# Swaps in a minibinder against a bacterial PIN domain-containing protein

Target sequence: MKKTPRIPVVFFNASVILAGLSSAKGGSAKLLNFVRENRIKGIISDIILDEVERRAEKIGKTEEFAQKETLKIFKFILSPPSLEAVEKFSNIVSDQGDQHVLASAREAKSNYLVSLDKKHILSLKNKIRKFKICSPKELIEFLAEKAPLINP

Starting binder sequence: NREKMIKVLKEMIEEAKEKGKSTKIIELLLKLVEQGKDLLKESLKEIEGLSESDKTEFASVVFKVLERAR

Structure prediction before any mutation:
């Protein structure tokens, strides 16, 4: 190939991290393994990390466990986005609680934003052009389709 | 909406006290919400004189409040 594709940059919503820590099976767990193996470049923010910690009890885990495991997996953790960066999404996103996710994914120059949040994130698939919003299943399918481009 | 944000902010203040952490930035945000100010747009004016560390903490509190108050 005359142009070598880079490892995909993926910003993770907290829902995917929680699902992958909750079960060793399924698409979310597989994507966490892809991050561990450097098959994708996984990025989160401090706000995502806080959400994973705060919601760890919902998957039967302590906050300390969720923090430790997440920090083992994710080596690229952004500071919270600026309020100015988030304001740029105010006309696209009706739920202000999700604007930081979009702003951070943009700041990361992500190729993909992966989420299980059908109501607030996945519903935006056709409204955002800077990165591709997808479920874990969809991302795995995309990566499998792109396998020839990633081959060493 | 505002009532939920005030409740979340008060809970965050108690959490910070329990951990021995400063409540200064959280209390600033509580005042702004009680005054009916928009957390995203009007907050930019209120933080322009803060250190970069305090601005980062302020943004962090804003996003946590907005997420938790859903």
């Amino acid at each position: 190939m005359k142009k070598t594709p880079r490892i995909p940059v993926v910003f993770f919503n907290a829902s995917v991290i929680l699902a992958g820590l909750s079960s060793a099976k399924g698409g979310s767990a597989k994507l966490l393994n892809f991050v561990r193996e450097n098959r994708i470049k996984g990025i989160i923010s401090d706000i995502i990390l806080d959400e994973v910690e705060r919601r760890a009890e919902k998957i039967g885990k302590t906050e300390e466990f969720a923090q430790k495991e997440t920090l083992k997996i994710f080596k690229f953790i952004l500071s919270p986005p600026s309020l100015e960066a988030v304001e740029k999404f105010s006309n696209i996103v009706s739920d202000q609680g999700d604007q930081h996710v979009l702003a951070s994914a943009r700041e990361a120059k992500s190729n993909y934003l992966v989420s299980l949040d059908k109501k607030h994130i996945l519903s935006l698939k056709n409204k955002i052009r800077k990165f591709k919003i997808c479920s874990p299943k969809e991302l795995i399918e995309f990566l499998a389709e792109k396998a020839p481009l990633i081959n060493p | 909406n505002r009532e939920k944000m005030i409740k979340v902010l008060k809970e965050m203040i108690e959490e910070a006290k329990e951990k021995g952490k400063s409540t200064k930035i959280i209390e600033l945000l509580l005042k702004l919400v009680e005054q009916g100010k928009d957390l995203l747009k009007e907050s930019l004016k209120e933080i322009e004189g803060l250190s970069e560390s305090d601005k980062t903490e302020f943004a962090s509190v804003v996003f946590k409040v907005l997420e938790r108050a859903r």

Every structure and binding effect described here is computed rather than measured.

## Trial 1: I47F/V62M

Binder I47 (helix 3) and V62 (helix 4) only graze target L83. Would I47F/V62M give a better binder?

No, an equivalent one is predicted, so the starting design stays. Both larger side chains rest against target L83, but the added hydrophobic contact brings no evident benefit.

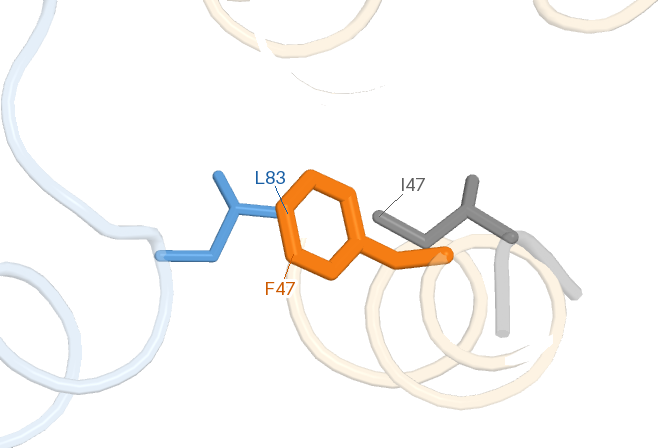
I47F beside target L83, with the old side chain gray, the new one orange and target residues blue. In every panel, a dashed line is a polar contact in that particular model; a bond that most other predictions lack is treated as absent in the text.

## Trial 2: F63H/R70K

Binder F63 (helix 4) nestles among target I47, P80, P81, L83, V86 and H100. The binder's terminal R70 forms salt bridges with target D95 and D98 and hydrogen-bonds to H120. Will the target be bound less tightly after F63H/R70K?

No, about equally tightly in the prediction, and neither swap is kept. H63 retains much of the packing and hydrogen-bonds to the target's P81 backbone, while K70 still pairs with target D98. Preserving a ring and a positive charge may suffice.

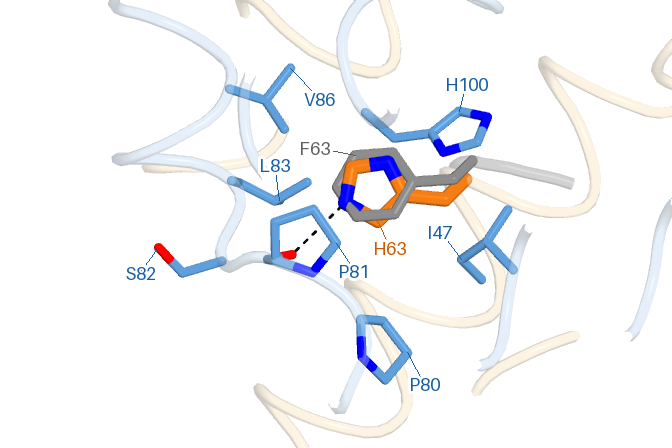
F63H among target I47, P81, L83, V86 and H100.

## Trial 3: L40R/R70H

Binder L40 (helix 3) lies against target Q96, and binder R70 pairs with target D95 and D98. Is binding lower or higher after L40R/R70H?

Predicted binding is lower, so both swaps are dropped. The binder cannot be placed reliably, leaving its contacts unknown. Mostly neutral histidine may suit the aspartates poorly, but either swap could be responsible.

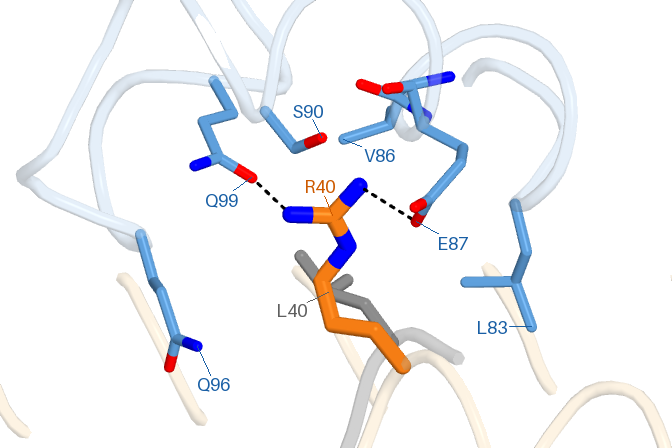
L40R near target L83, V86, E87 and Q96.

## Trial 4: T56W/R70T

Binder T56 (helix 4) touches target P80, while binder R70 reaches the same aspartates. What does T56W/R70T do to affinity?

It reduces predicted affinity, and the starting design stays. The modelled placement is too uncertain to read contacts from. Lost charge and tryptophan's bulk are both plausible causes.

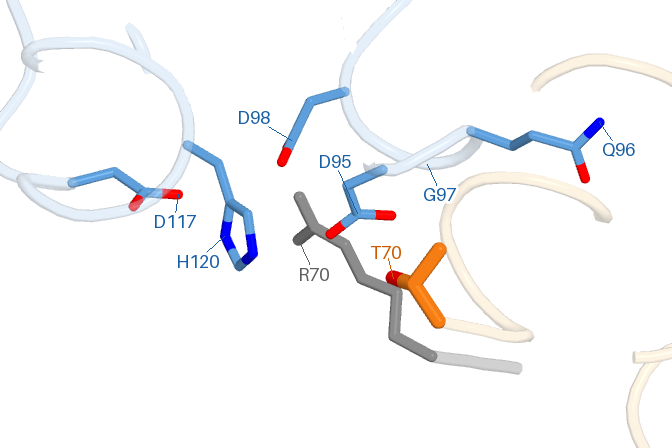
R70T near target D95, D98 and H120.

## Trial 5: A59K/L66I

On binder helix 4, A59 touches target L83 and L66 touches target Q96. Would A59K/L66I give a better binder?

Yes, a better one is predicted, and it becomes the best design so far. K59 lies against target P80, and I66 keeps target Q96. Binder S60 and E67 gain hydrogen bonds to target D46 and H100 respectively, while binder F58 leaves target L83. The helix may sit more favorably, though neither swap can be credited alone.

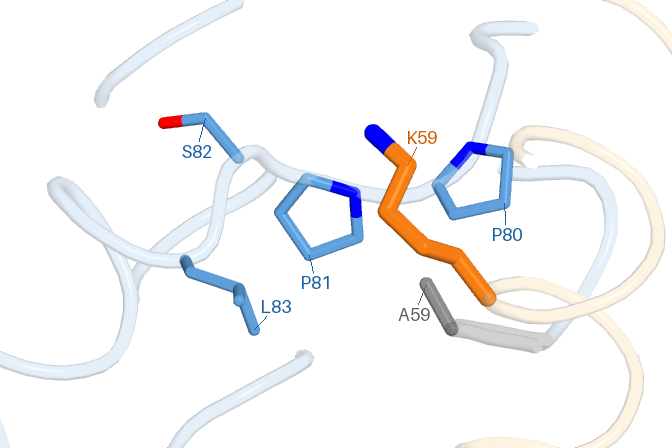
A59K beside target P80, P81, S82 and L83.

## Trial 6: T56M

Binder T56 now only brushes target S79 and P80. Will the target be bound less tightly after T56M?

Yes, less tightly by prediction, so threonine stays. Methionine packs against both of these loop residues, and the contacts do not explain the loss.

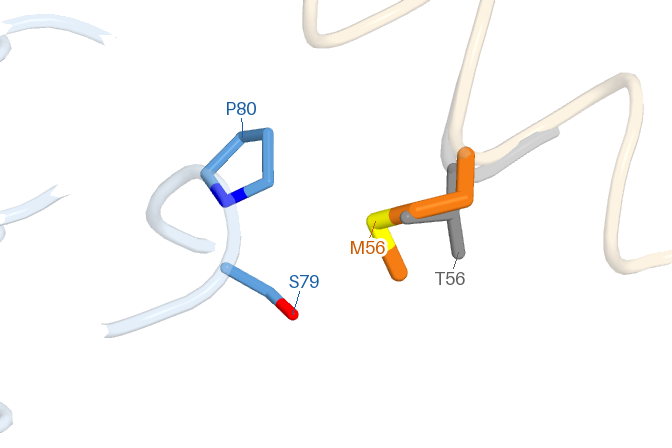
T56M beside target S79 and P80.

## Trial 7: L40I/R70H

Binder L40 touches target Q96, while binder R70 bridges to target D95 and D98 and rests on G97. Is binding lower or higher after L40I/R70H?

Computed binding is lower, and the pair is discarded. I40 meets target L83, V86 and E87. H70 hydrogen-bonds to target D95 but forms no salt bridge, and binder S60 loses its bond to target D46. The lost polar interactions probably outweigh the new packing.

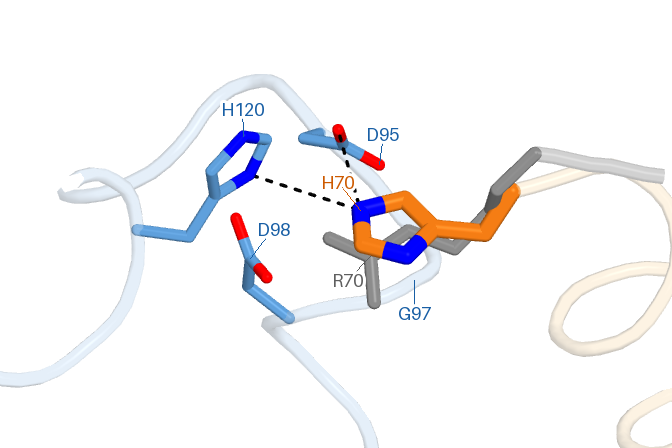
R70H near target D95, G97, D98 and H120.

## Trial 8: L44K

Binder L44 (helix 3) leans on target L83. What does L44K do to affinity?

It raises predicted affinity and is carried forward. K44 forms a salt bridge with target E87, while binder S43 and F63 pick up target L83 and P80 respectively. Pairing with the acidic side chain is the likely benefit.

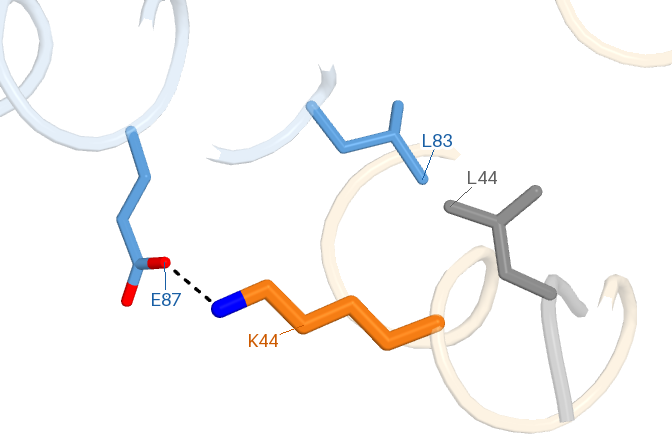
L44K beside target L83 and E87.

## Trial 9: L28I/V62L

Neither L28 (binder helix 2) nor V62 (binder helix 4) consistently touches the target. Would L28I/V62L give a better binder?

Yes, the prediction is a better binder, and both swaps are kept. I28 makes no lasting contact, and L62 just grazes target L83. Binder L40 shifts from target Q96 to L83 and E87, and binder K44 gains target L83, while the previous trial's added packing disappears. Repacking within the binder may be responsible.

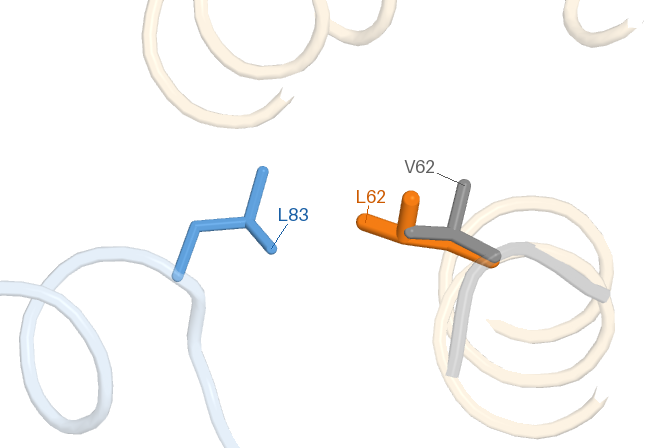
V62L beside target L83.

## Trial 10: Q35S/E46A/V65A

Binder Q35, E46 and V65, on helices 2, 3 and 4, have no lasting target contact. Will the target be bound less tightly after Q35S/E46A/V65A?

No, it is predicted to be bound more tightly, making this the best design so far. The smaller residues also stay off the interface, although binder K64 now touches target D46. The contacts explain little, so the effect may be indirect.

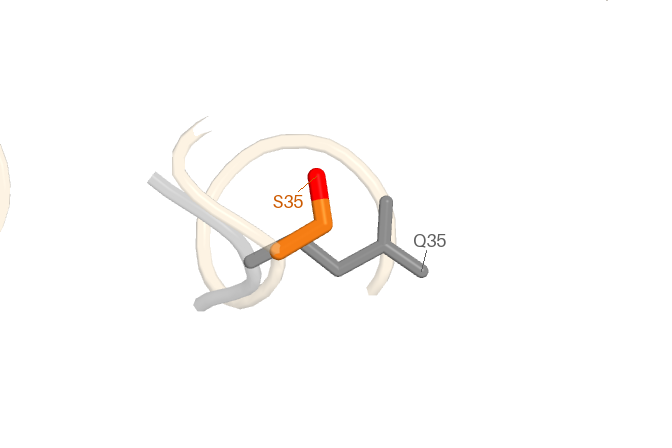
Q35S, with no target residue near enough to draw.

## Trial 11: M5K/K19E

M5 and K19, on binder helix 1, make no regular contact with the target. Is binding lower or higher after M5K/K19E?

Neither, as predicted binding is essentially the same, and the swaps are set aside. K5 only brushes target Q96 and E19 finds no target partner, so the charge changes probably lie too far out to matter.

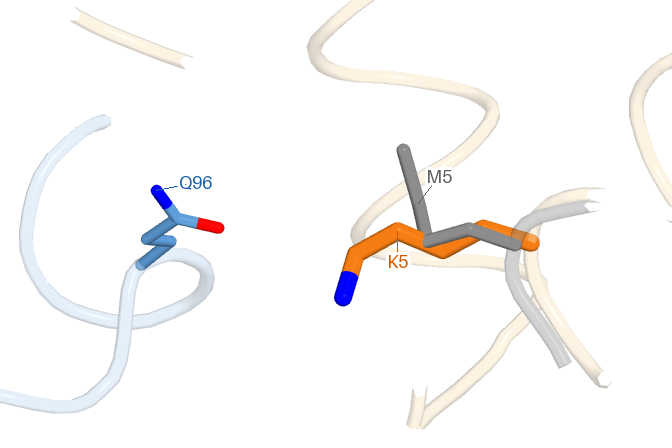
M5K near target Q96.

## Trial 12: L9A

Binder L9 (helix 1) also lies off the interface. What does L9A do to affinity?

It leaves computed affinity about the same and is not kept. A9 stays clear of the target. A salt bridge between binder E15 and target R54 disappears, suggesting that this pair contributes little.

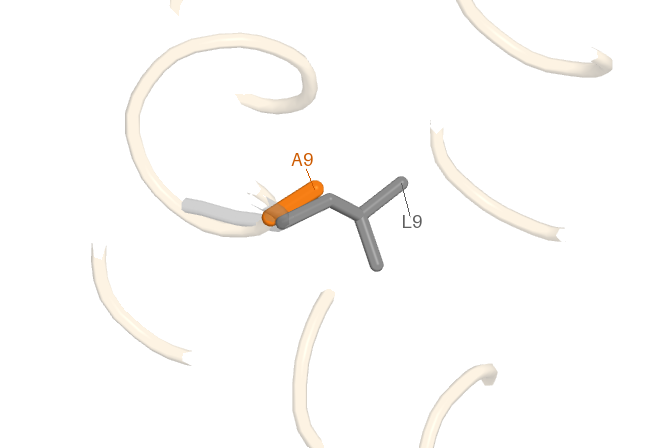
L9A, with no target residue close enough to show.

## Trial 13: M5K/E57M

Binder M5 and E57 (helix 4) both lack a consistent target partner. Would M5K/E57M give a better binder?

No, an equivalent one is expected, so the best design so far stands. K5 skims target Q96, and M57 stays unengaged. Binder E67 gains a salt bridge to target R55 as binder E15 loses its bridge to target R54; both may be minor.

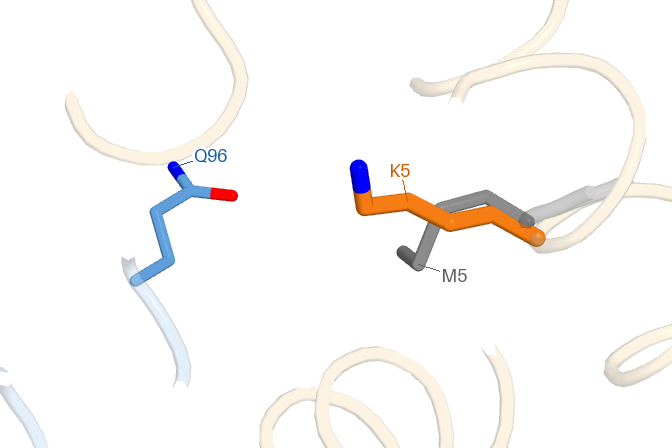
M5K alongside target Q96.

## Trial 14: K44N/S60I

Binder K44 touches target L83 and pairs with E87, while binder S60 (helix 4) hydrogen-bonds to target D46. Will the target be bound less tightly after K44N/S60I?

Yes, far less tightly in the prediction, and both swaps are rejected. N44 keeps target L83 and I60 meets target P80, but the salt bridge and hydrogen bond vanish. Binder K64 also leaves target D46 and I47. Packing apparently cannot replace these polar partners, though each swap's share is unknown.

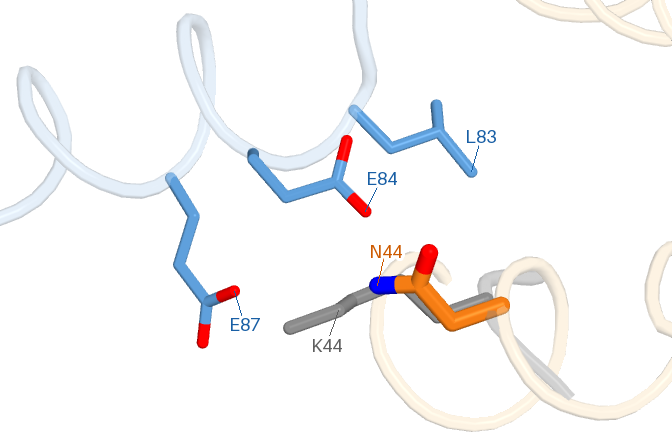
K44N beside target L83, E84 and E87.

## Trial 15: F63V/R70H

Binder F63 sits among target I47, P81, L83, V86 and H100, and binder R70 pairs with target D95 and D98. Is binding lower or higher after F63V/R70H?

Predicted binding is far lower, so neither swap stays. No dependable placement emerges. Removing the ring and the charge together plausibly weakens two anchors at once.

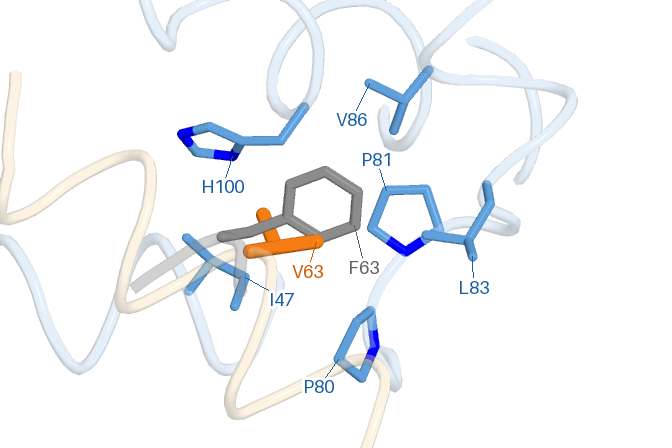
F63V among target I47, P81, L83, V86 and H100.

## Trial 16: F63V/E67A

Binder F63 occupies that same patch. Binder E67 (helix 4) hydrogen-bonds to target H100 but lies against the like-charged E51. What does F63V/E67A do to affinity?

It greatly reduces predicted affinity, and the pair is dropped. V63 reaches only target I47 and P81, and A67 loses the hydrogen bond. Valine probably underfills the patch, and any relief from charge repulsion fails to compensate.

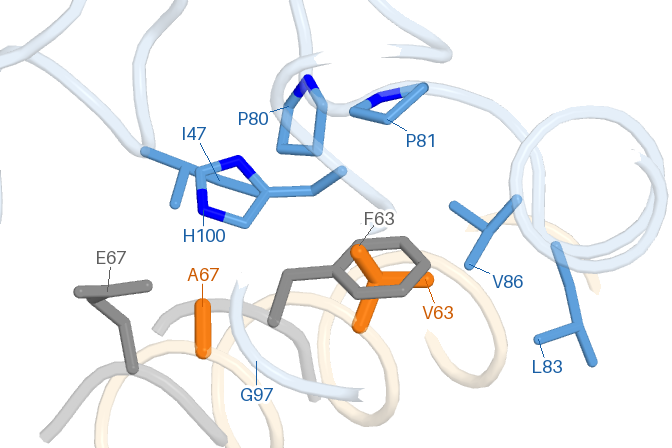
F63V/E67A near target I47, P81, L83, V86, G97 and H100.

## The final design and what this target wants

The overall best comes from trial 10 and carries L28I/Q35S/L44K/E46A/A59K/V62L/V65A/L66I. It is predicted to bind far better than the start, with a confidently modelled interface.

Final binder sequence: NREKMIKVLKEMIEEAKEKGKSTKIIEILLKLVESGKDLLKESKKAIEGLSESDKTEFKSVLFKAIERAR

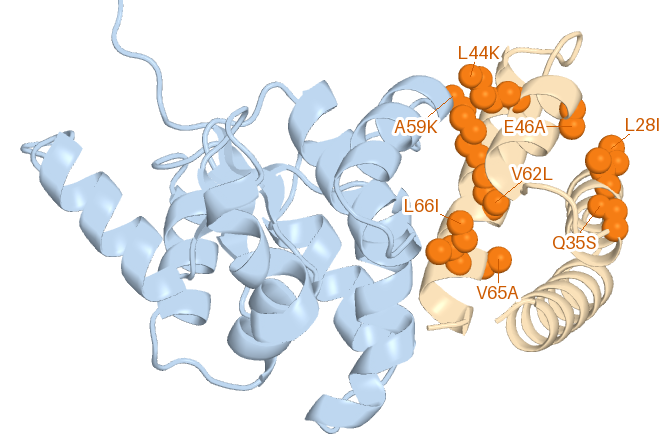
The final complex, with the target pale blue, the binder pale orange and side chains that differ from the start as orange spheres.

The predictions favor a ring at binder position 63, filling the largely hydrophobic patch of target I47, P81, L83, V86 and H100. Around it, they favor partners for the target's acidic residues: binder K44 for E87, arginine or perhaps lysine at position 70 for the D95 and D98 region, and S60 for D46. Of these, only K44 is tested alone. Binder K59 and I66 are favored as a pair, and grouped swaps away from the interface can also help.

The predictions argue against methionine at binder position 56, and against combinations that shrink 63 to valine, remove the charge at 70, or give up the polar contacts of 44 and 60.